# Mutational analysis of a nanobody at the helix and strand face of a Rathayibacter NUDIX hydrolase

The target is a NUDIX hydrolase from an unclassified Rathayibacter, possibly one domain of a longer protein. Enzymes of this family typically cleave nucleoside diphosphates linked to other groups.

Target sequence: MRKGSDALGAKPLLQLCCAAKCIDLDGNILLIKRSKEPRKGAWSLPGGRIEPGETASDAAARELLEETGIVASRLKFHGISEYFDPRFHLVVLVYEVLSWSGVASQGDDALLTDWVKPDALCRLDHTEDLLRDALH

The binder is a nanobody of 114 residues, numbered sequentially along the chain rather than by an antibody scheme.

Starting binder sequence: QVQLQESGGGLVQAGGSLRLSCAASGSVTSGNPIGWYRQAPGKQREFVAISSKKRSVYAGSVKGRFTISRDNAKNTVYLQMNSLEPEDTAVYYCNVWGNEELYWGQGTQVTVSA

The site combines a target helix running from S57 to T68, the strand from V71 to L75 and nearby loops, including E51 to T55 and S105 to D109. The helix presents acidic D58 and E66 beside apolar A61 and L65. All structures and binding outcomes below are computational estimates from predicted interfaces; none has been measured.

In the starting model, CDR1 and CDR2 of the binder lie mainly against the helix, while CDR3 runs along the strand. Each variant below is compared with the incumbent, the best design so far, which at first is the starting binder.

1. The first mutation is E101N in CDR3, which replaces an acidic side chain with a neutral, polar one. In the incumbent, E101 makes only marginal contact with target S73 and R74. If E101N is made, predicted binding to the target is likely to be comparable, and the incumbent stays. N101 remains just as peripheral, although the backbone hydrogen bond between neighboring E100 and target L75 is no longer seen. The small effect probably reflects how little this side chain contributes in either form.

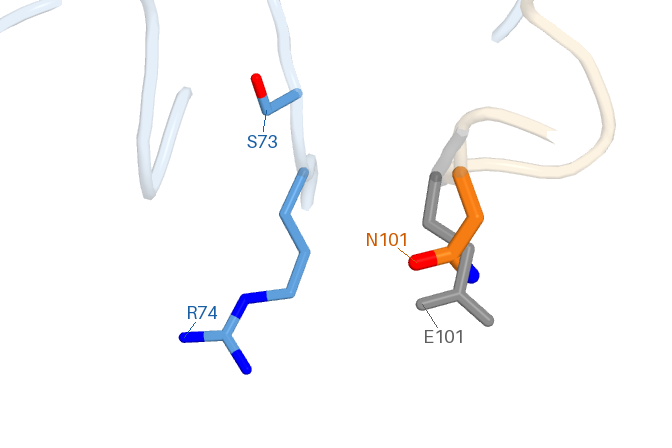
Close-up of E101N, with the old side chain in gray, the new one in orange and target residues S73 and R74 in blue. These views use one predicted model apiece and draw its polar contacts as dashes; the description keeps to bonds found in a majority of the models.

2. The second variant is N32R/V57Y. In CDR1, N32 hydrogen-bonds to target D58; in CDR2, V57 packs against L65 and G69. The predicted verdict on N32R/V57Y is greatly reduced binding, and the incumbent stays. The model gives no reliable placement for either new residue, so no replacement contacts can be described. Both side chains are much larger than those they replace, and crowding is a plausible cause, but the pair does not show which mutation is responsible.

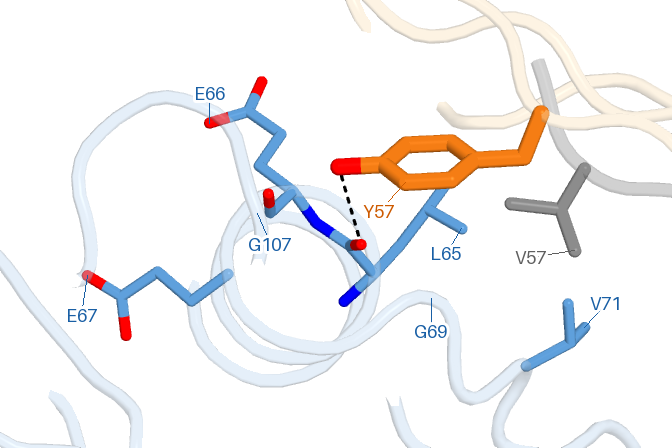
Close-up of V57Y, with target residues L65, E66, E67, G69, V71 and G107 drawn.

3. The third variant is R55N/E100L. R55, in CDR2, is heavily engaged: its side chain hydrogen-bonds to the backbone of target L65 and E66 and to S105, and it packs on E66. E100, in CDR3, packs on S57 and L75 and shares a backbone hydrogen bond with L75. The R55N/E100L variant is predicted to show far weaker binding than the incumbent, which is retained. Neither new residue is placed reliably. Asparagine is shorter than arginine and uncharged, so it may not replace R55's contacts, but the effect of E100L is not separated here.

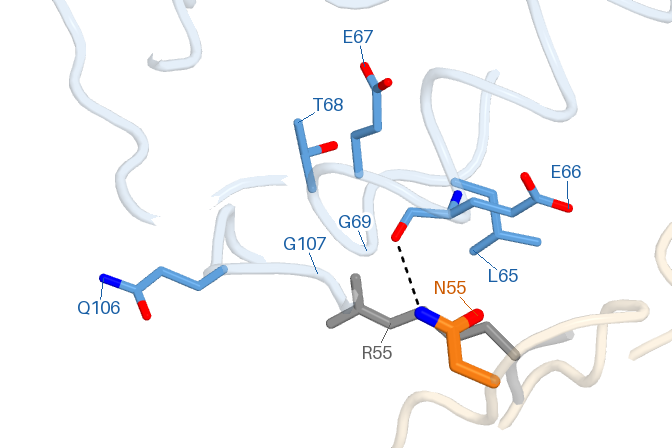
Close-up of R55N, with target residues L65, E66, E67, T68, G69, Q106 and G107 drawn.

4. W97F trims a large CDR3 aromatic to a smaller one. W97 hydrogen-bonds to target D58 and packs on D58, A61, A72, S73, R74 and L75. If W97F is made, predicted binding to the target is likely to be better, and the variant becomes the incumbent. F97 keeps the packing on A61, A72, S73, R74 and L75 but gives up both contacts with D58. The smaller ring may suit this largely apolar patch better, though the contacts alone, which are fewer, do not explain the gain.

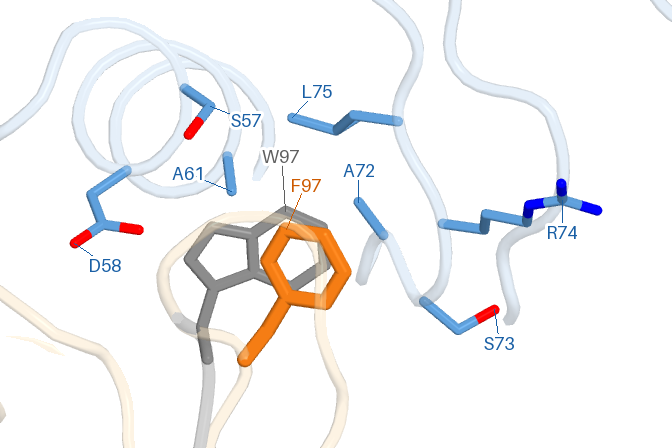
Close-up of W97F, with target residues S57, D58, A61, A72, S73, R74 and L75 drawn.

5. K53R exchanges one positively charged CDR2 side chain for another. K53 sits at the edge of the interface, in slight contact with target E66. The computed verdict on K53R is essentially unchanged binding, so the incumbent, now carrying F97, is kept. R53 touches E66 just as lightly. With charge preserved and little contact in either case, a neutral result is unsurprising.

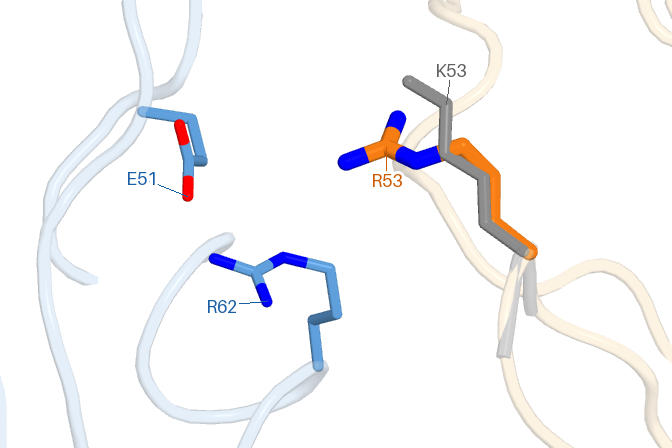
Close-up of K53R, with target residues E51 and R62 drawn.

6. S52T adds one methyl group to a small CDR2 side chain. S52 hydrogen-bonds to target E66 and packs against it. The S52T variant is expected to show far weaker predicted binding than the incumbent, which remains in place. The model offers no trustworthy position for T52. Threonine retains a hydroxyl group, so lost polarity is an unlikely cause; the added bulk may be poorly tolerated.

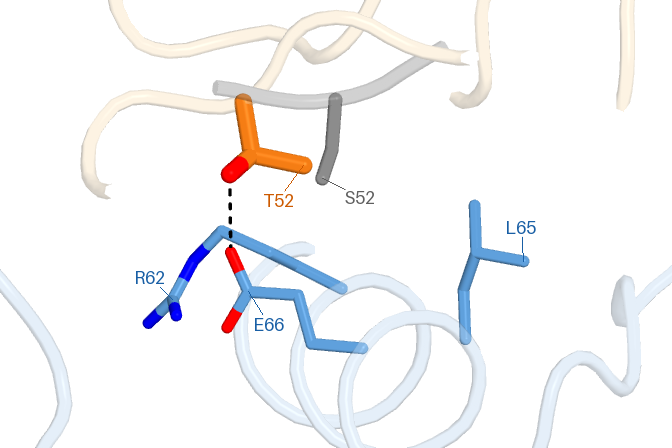
Close-up of S52T, with target residues R62, L65 and E66 drawn.

7. K54S replaces a long, positively charged CDR2 side chain with a short, neutral one. K54 packs on target E66 and forms a salt bridge with D109. If K54S is made, predicted binding to the target is likely to be much poorer, and the incumbent stays. No dependable contacts are modelled for S54. Serine carries no charge to pair with D109, which probably contributes to the loss.

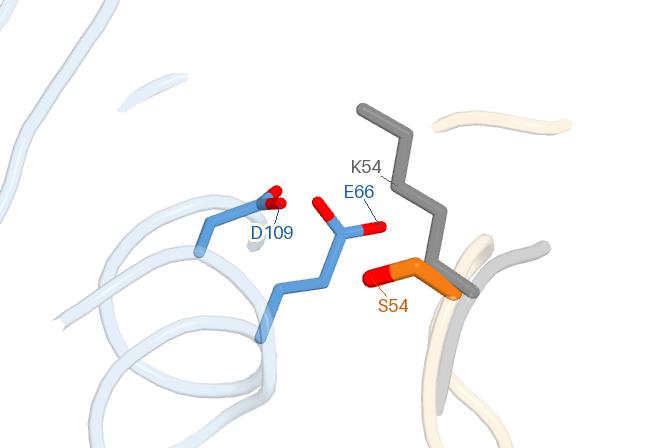
Close-up of K54S, laid onto the earlier design's pose, with target residues E66 and D109 drawn.

8. S52Y returns to CDR2 position 52, this time with a large aromatic. The serine being replaced still hydrogen-bonds to target E66 and packs on it. The predicted verdict on S52Y is greatly reduced binding, leaving the incumbent unchanged. Y52 has no reliable placement. As with threonine, the replacement keeps a hydroxyl group but is larger than serine, which is consistent with limited room at this position.

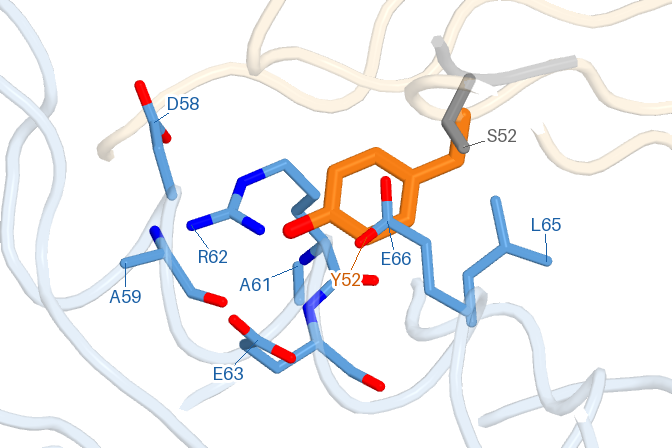
Close-up of S52Y, laid onto the earlier design's pose, with target residues D58, A59, A61, R62, E63, L65 and E66 drawn.

9. V57T swaps an apolar CDR2 side chain for a polar one of similar size. V57 packs on target L65 and G69. The V57T variant is predicted to show weaker binding than the incumbent, which is kept. T57 only grazes L65. Elsewhere, Y37 gains packing on S101, while R55 loses its hydrogen bond to the backbone of S105. A polar side chain is probably a poorer partner for apolar L65 than valine is.

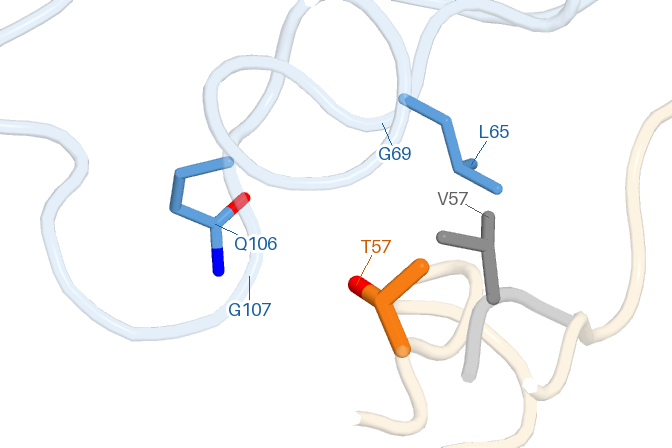
Close-up of V57T, with target residues L65, G69, Q106 and G107 drawn.

10. E100L exchanges an acidic CDR3 side chain for an apolar one, here without a change at R55. E100 packs on target S57 and L75. If E100L is made, predicted binding to the target is likely to be better, and the variant becomes the incumbent. L100 packs on the same two residues, so the list of contacts does not account for the gain; leucine's apolar character may simply match L75 better. The result also suggests that R55N drove the earlier failure of R55N/E100L, although that pair was modelled with W97 rather than F97.

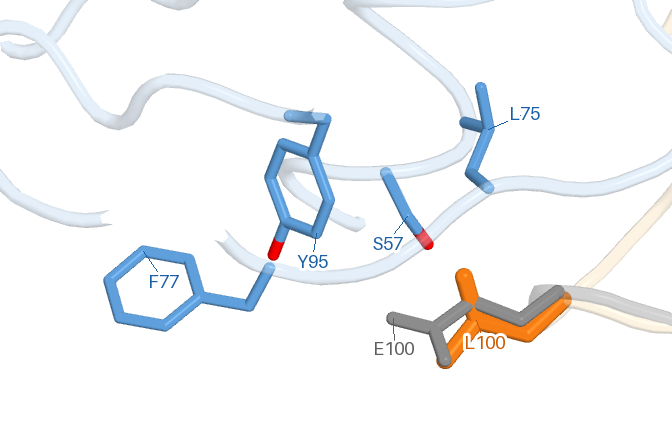
Close-up of E100L, with target residues S57, L75, F77 and Y95 drawn.

11. G98R/L102M changes two CDR3 positions. G98 lies close to target D58 with little contact, and L102 makes similarly slight contact with S73. The computed verdict on G98R/L102M is improved binding, and both mutations are carried forward. R98 forms a salt bridge with D58, while M102 packs on S73 and shares a backbone hydrogen bond with it. P33 also gains packing on R62, F97 on A72, and L100 a backbone hydrogen bond with L75. The new charge pairing is a likely contributor, but the two mutations are not separated.

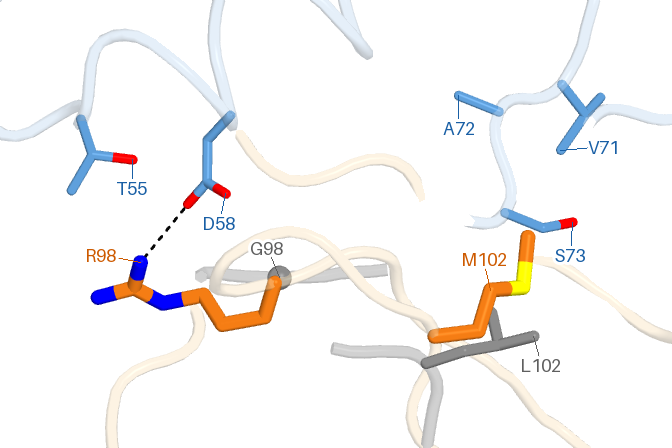
Close-up of G98R and L102M, with target residues T55, D58, V71, A72 and S73 drawn.

12. G31R/I50V joins a CDR1 mutation to a CDR2 one. G31 makes only faint contact with target E54 and R62, while I50 packs on L65 and V71. The G31R/I50V variant is expected to show predicted binding on par with the incumbent, which is not replaced. R31 packs on E51 and E54, and its side chain hydrogen-bonds to the backbone of P52; V50 keeps the contacts of I50. The added CDR1 contacts bring no predicted net gain, perhaps because they are offset elsewhere.

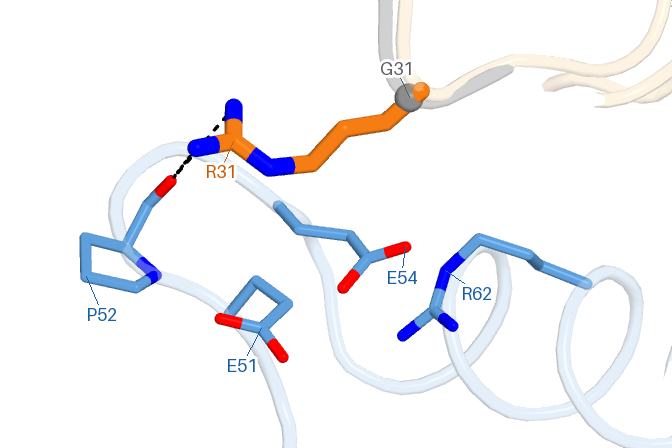
Close-up of G31R, with target residues E51, P52, E54 and R62 drawn.

13. G31L/N99G places an apolar side chain in CDR1 and removes a polar one in CDR3. G31 again only grazes target E54 and R62; N99 hydrogen-bonds to D58 through its backbone. If G31L/N99G is made, predicted binding to the target is likely to be better, and the variant becomes the incumbent. L31 packs on E54, and the backbone of G99 now hydrogen-bonds to both S57 and D58, while L100 loses its packing on S57. Because N99 bonds through its backbone, glycine can preserve that interaction, but the gain cannot be assigned to either mutation alone.

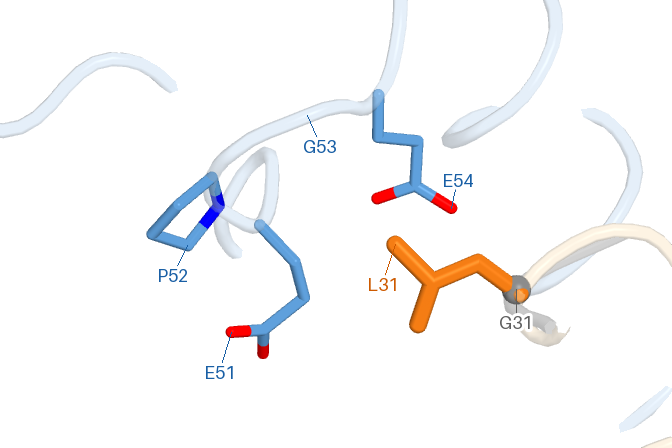
Close-up of G31L, with target residues E51, P52, G53 and E54 drawn.

14. S52F/F97M alters CDR2 and CDR3 together. S52 hydrogen-bonds to target E66 and packs on it; F97 packs on A61, A72, S73, R74 and L75. The predicted verdict on S52F/F97M is greatly reduced binding, and the incumbent stays. Neither replacement is placed with confidence. Phenylalanine at 52 is bulky and cannot hydrogen-bond through its side chain, a likely problem beside E66, but any separate effect of F97M remains unknown.

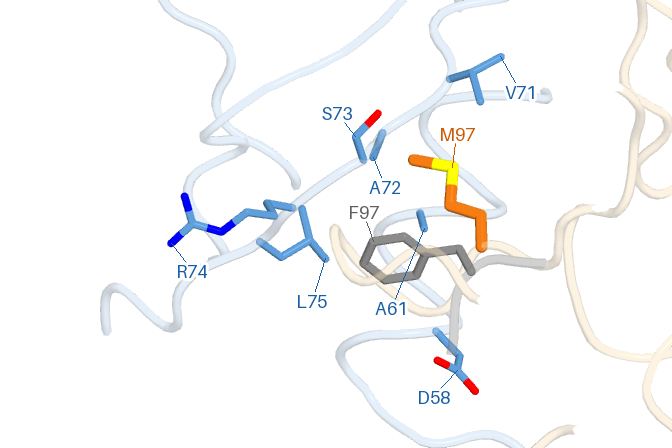
Close-up of F97M, laid onto the earlier design's pose, with target residues D58, A61, V71, A72, S73, R74 and L75 drawn.

15. L100E restores an acidic side chain at CDR3 position 100. L100 packs on target L75 and Y95 and shares a backbone hydrogen bond with L75. The L100E variant is predicted to show far weaker binding than the incumbent, which is retained. E100 packs on L75 and K76, and its side chain hydrogen-bonds to the backbone of F77. In CDR1, L31 loses E54, P33 loses L65, and N32 exchanges its hydrogen bond with D58 for packing on R62. A charged side chain probably suits the apolar surface of L75 and Y95 poorly.

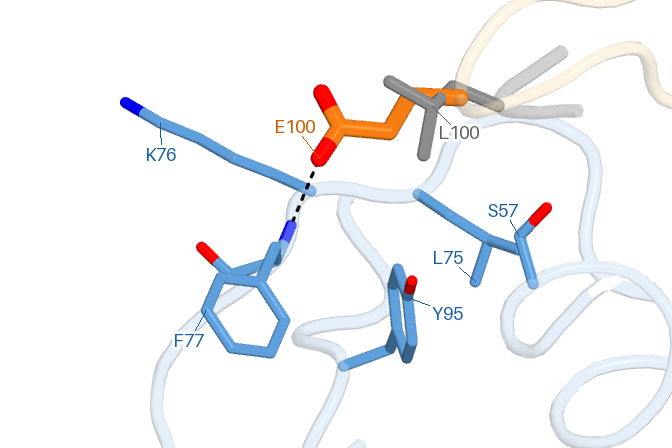
Close-up of L100E, with target residues S57, L75, K76, F77 and Y95 drawn.

The best design overall is therefore the G31L/N99G variant, which also carries W97F, E100L, G98R and L102M. Its binding is predicted to be far stronger than that of the starting binder.

Final binder sequence: QVQLQESGGGLVQAGGSLRLSCAASGSVTSLNPIGWYRQAPGKQREFVAISSKKRSVYAGSVKGRFTISRDNAKNTVYLQMNSLEPEDTAVYYCNVFRGLEMYWGQGTQVTVSA

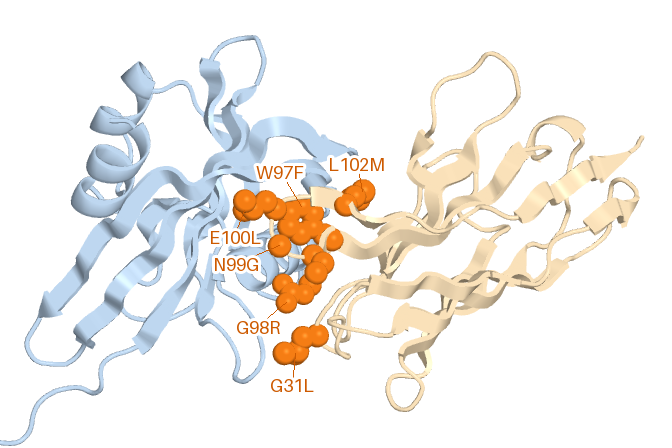
The whole final complex, with the target in pale blue, the binder in pale orange and the side chains that differ from the start shown as orange spheres.

What this target wants from a binder

The predictions favor a binder that matches the acidic and apolar features of the helix while laying an apolar CDR3 along the strand. In CDR2, position 52 favors a small serine beside E66: threonine and tyrosine each fail alone in the predictions, and phenylalanine fails alongside F97M. Position 54 favors a long, positively charged side chain near E66 and D109, and position 57 an apolar one against L65. R55 appears important for its hydrogen bonds, though its only replacement was made together with E100L. Position 50 accepts isoleucine or valine, the latter tested only with G31R.

In CDR3, position 97 favors phenylalanine over tryptophan, and position 100 favors leucine over glutamate, a preference seen in both directions. Arginine at 98 can pair with D58, and methionine at 102 can pack on S73, but their benefits are known only jointly. The same caution applies to leucine at 31 and glycine at 99. Positions 53 and 101 tolerate the conservative or neutral changes tried and offer little leverage.

The predictions therefore advise against added bulk at 52, loss of positive charge at 54, polarity at 57 and negative charge at 100.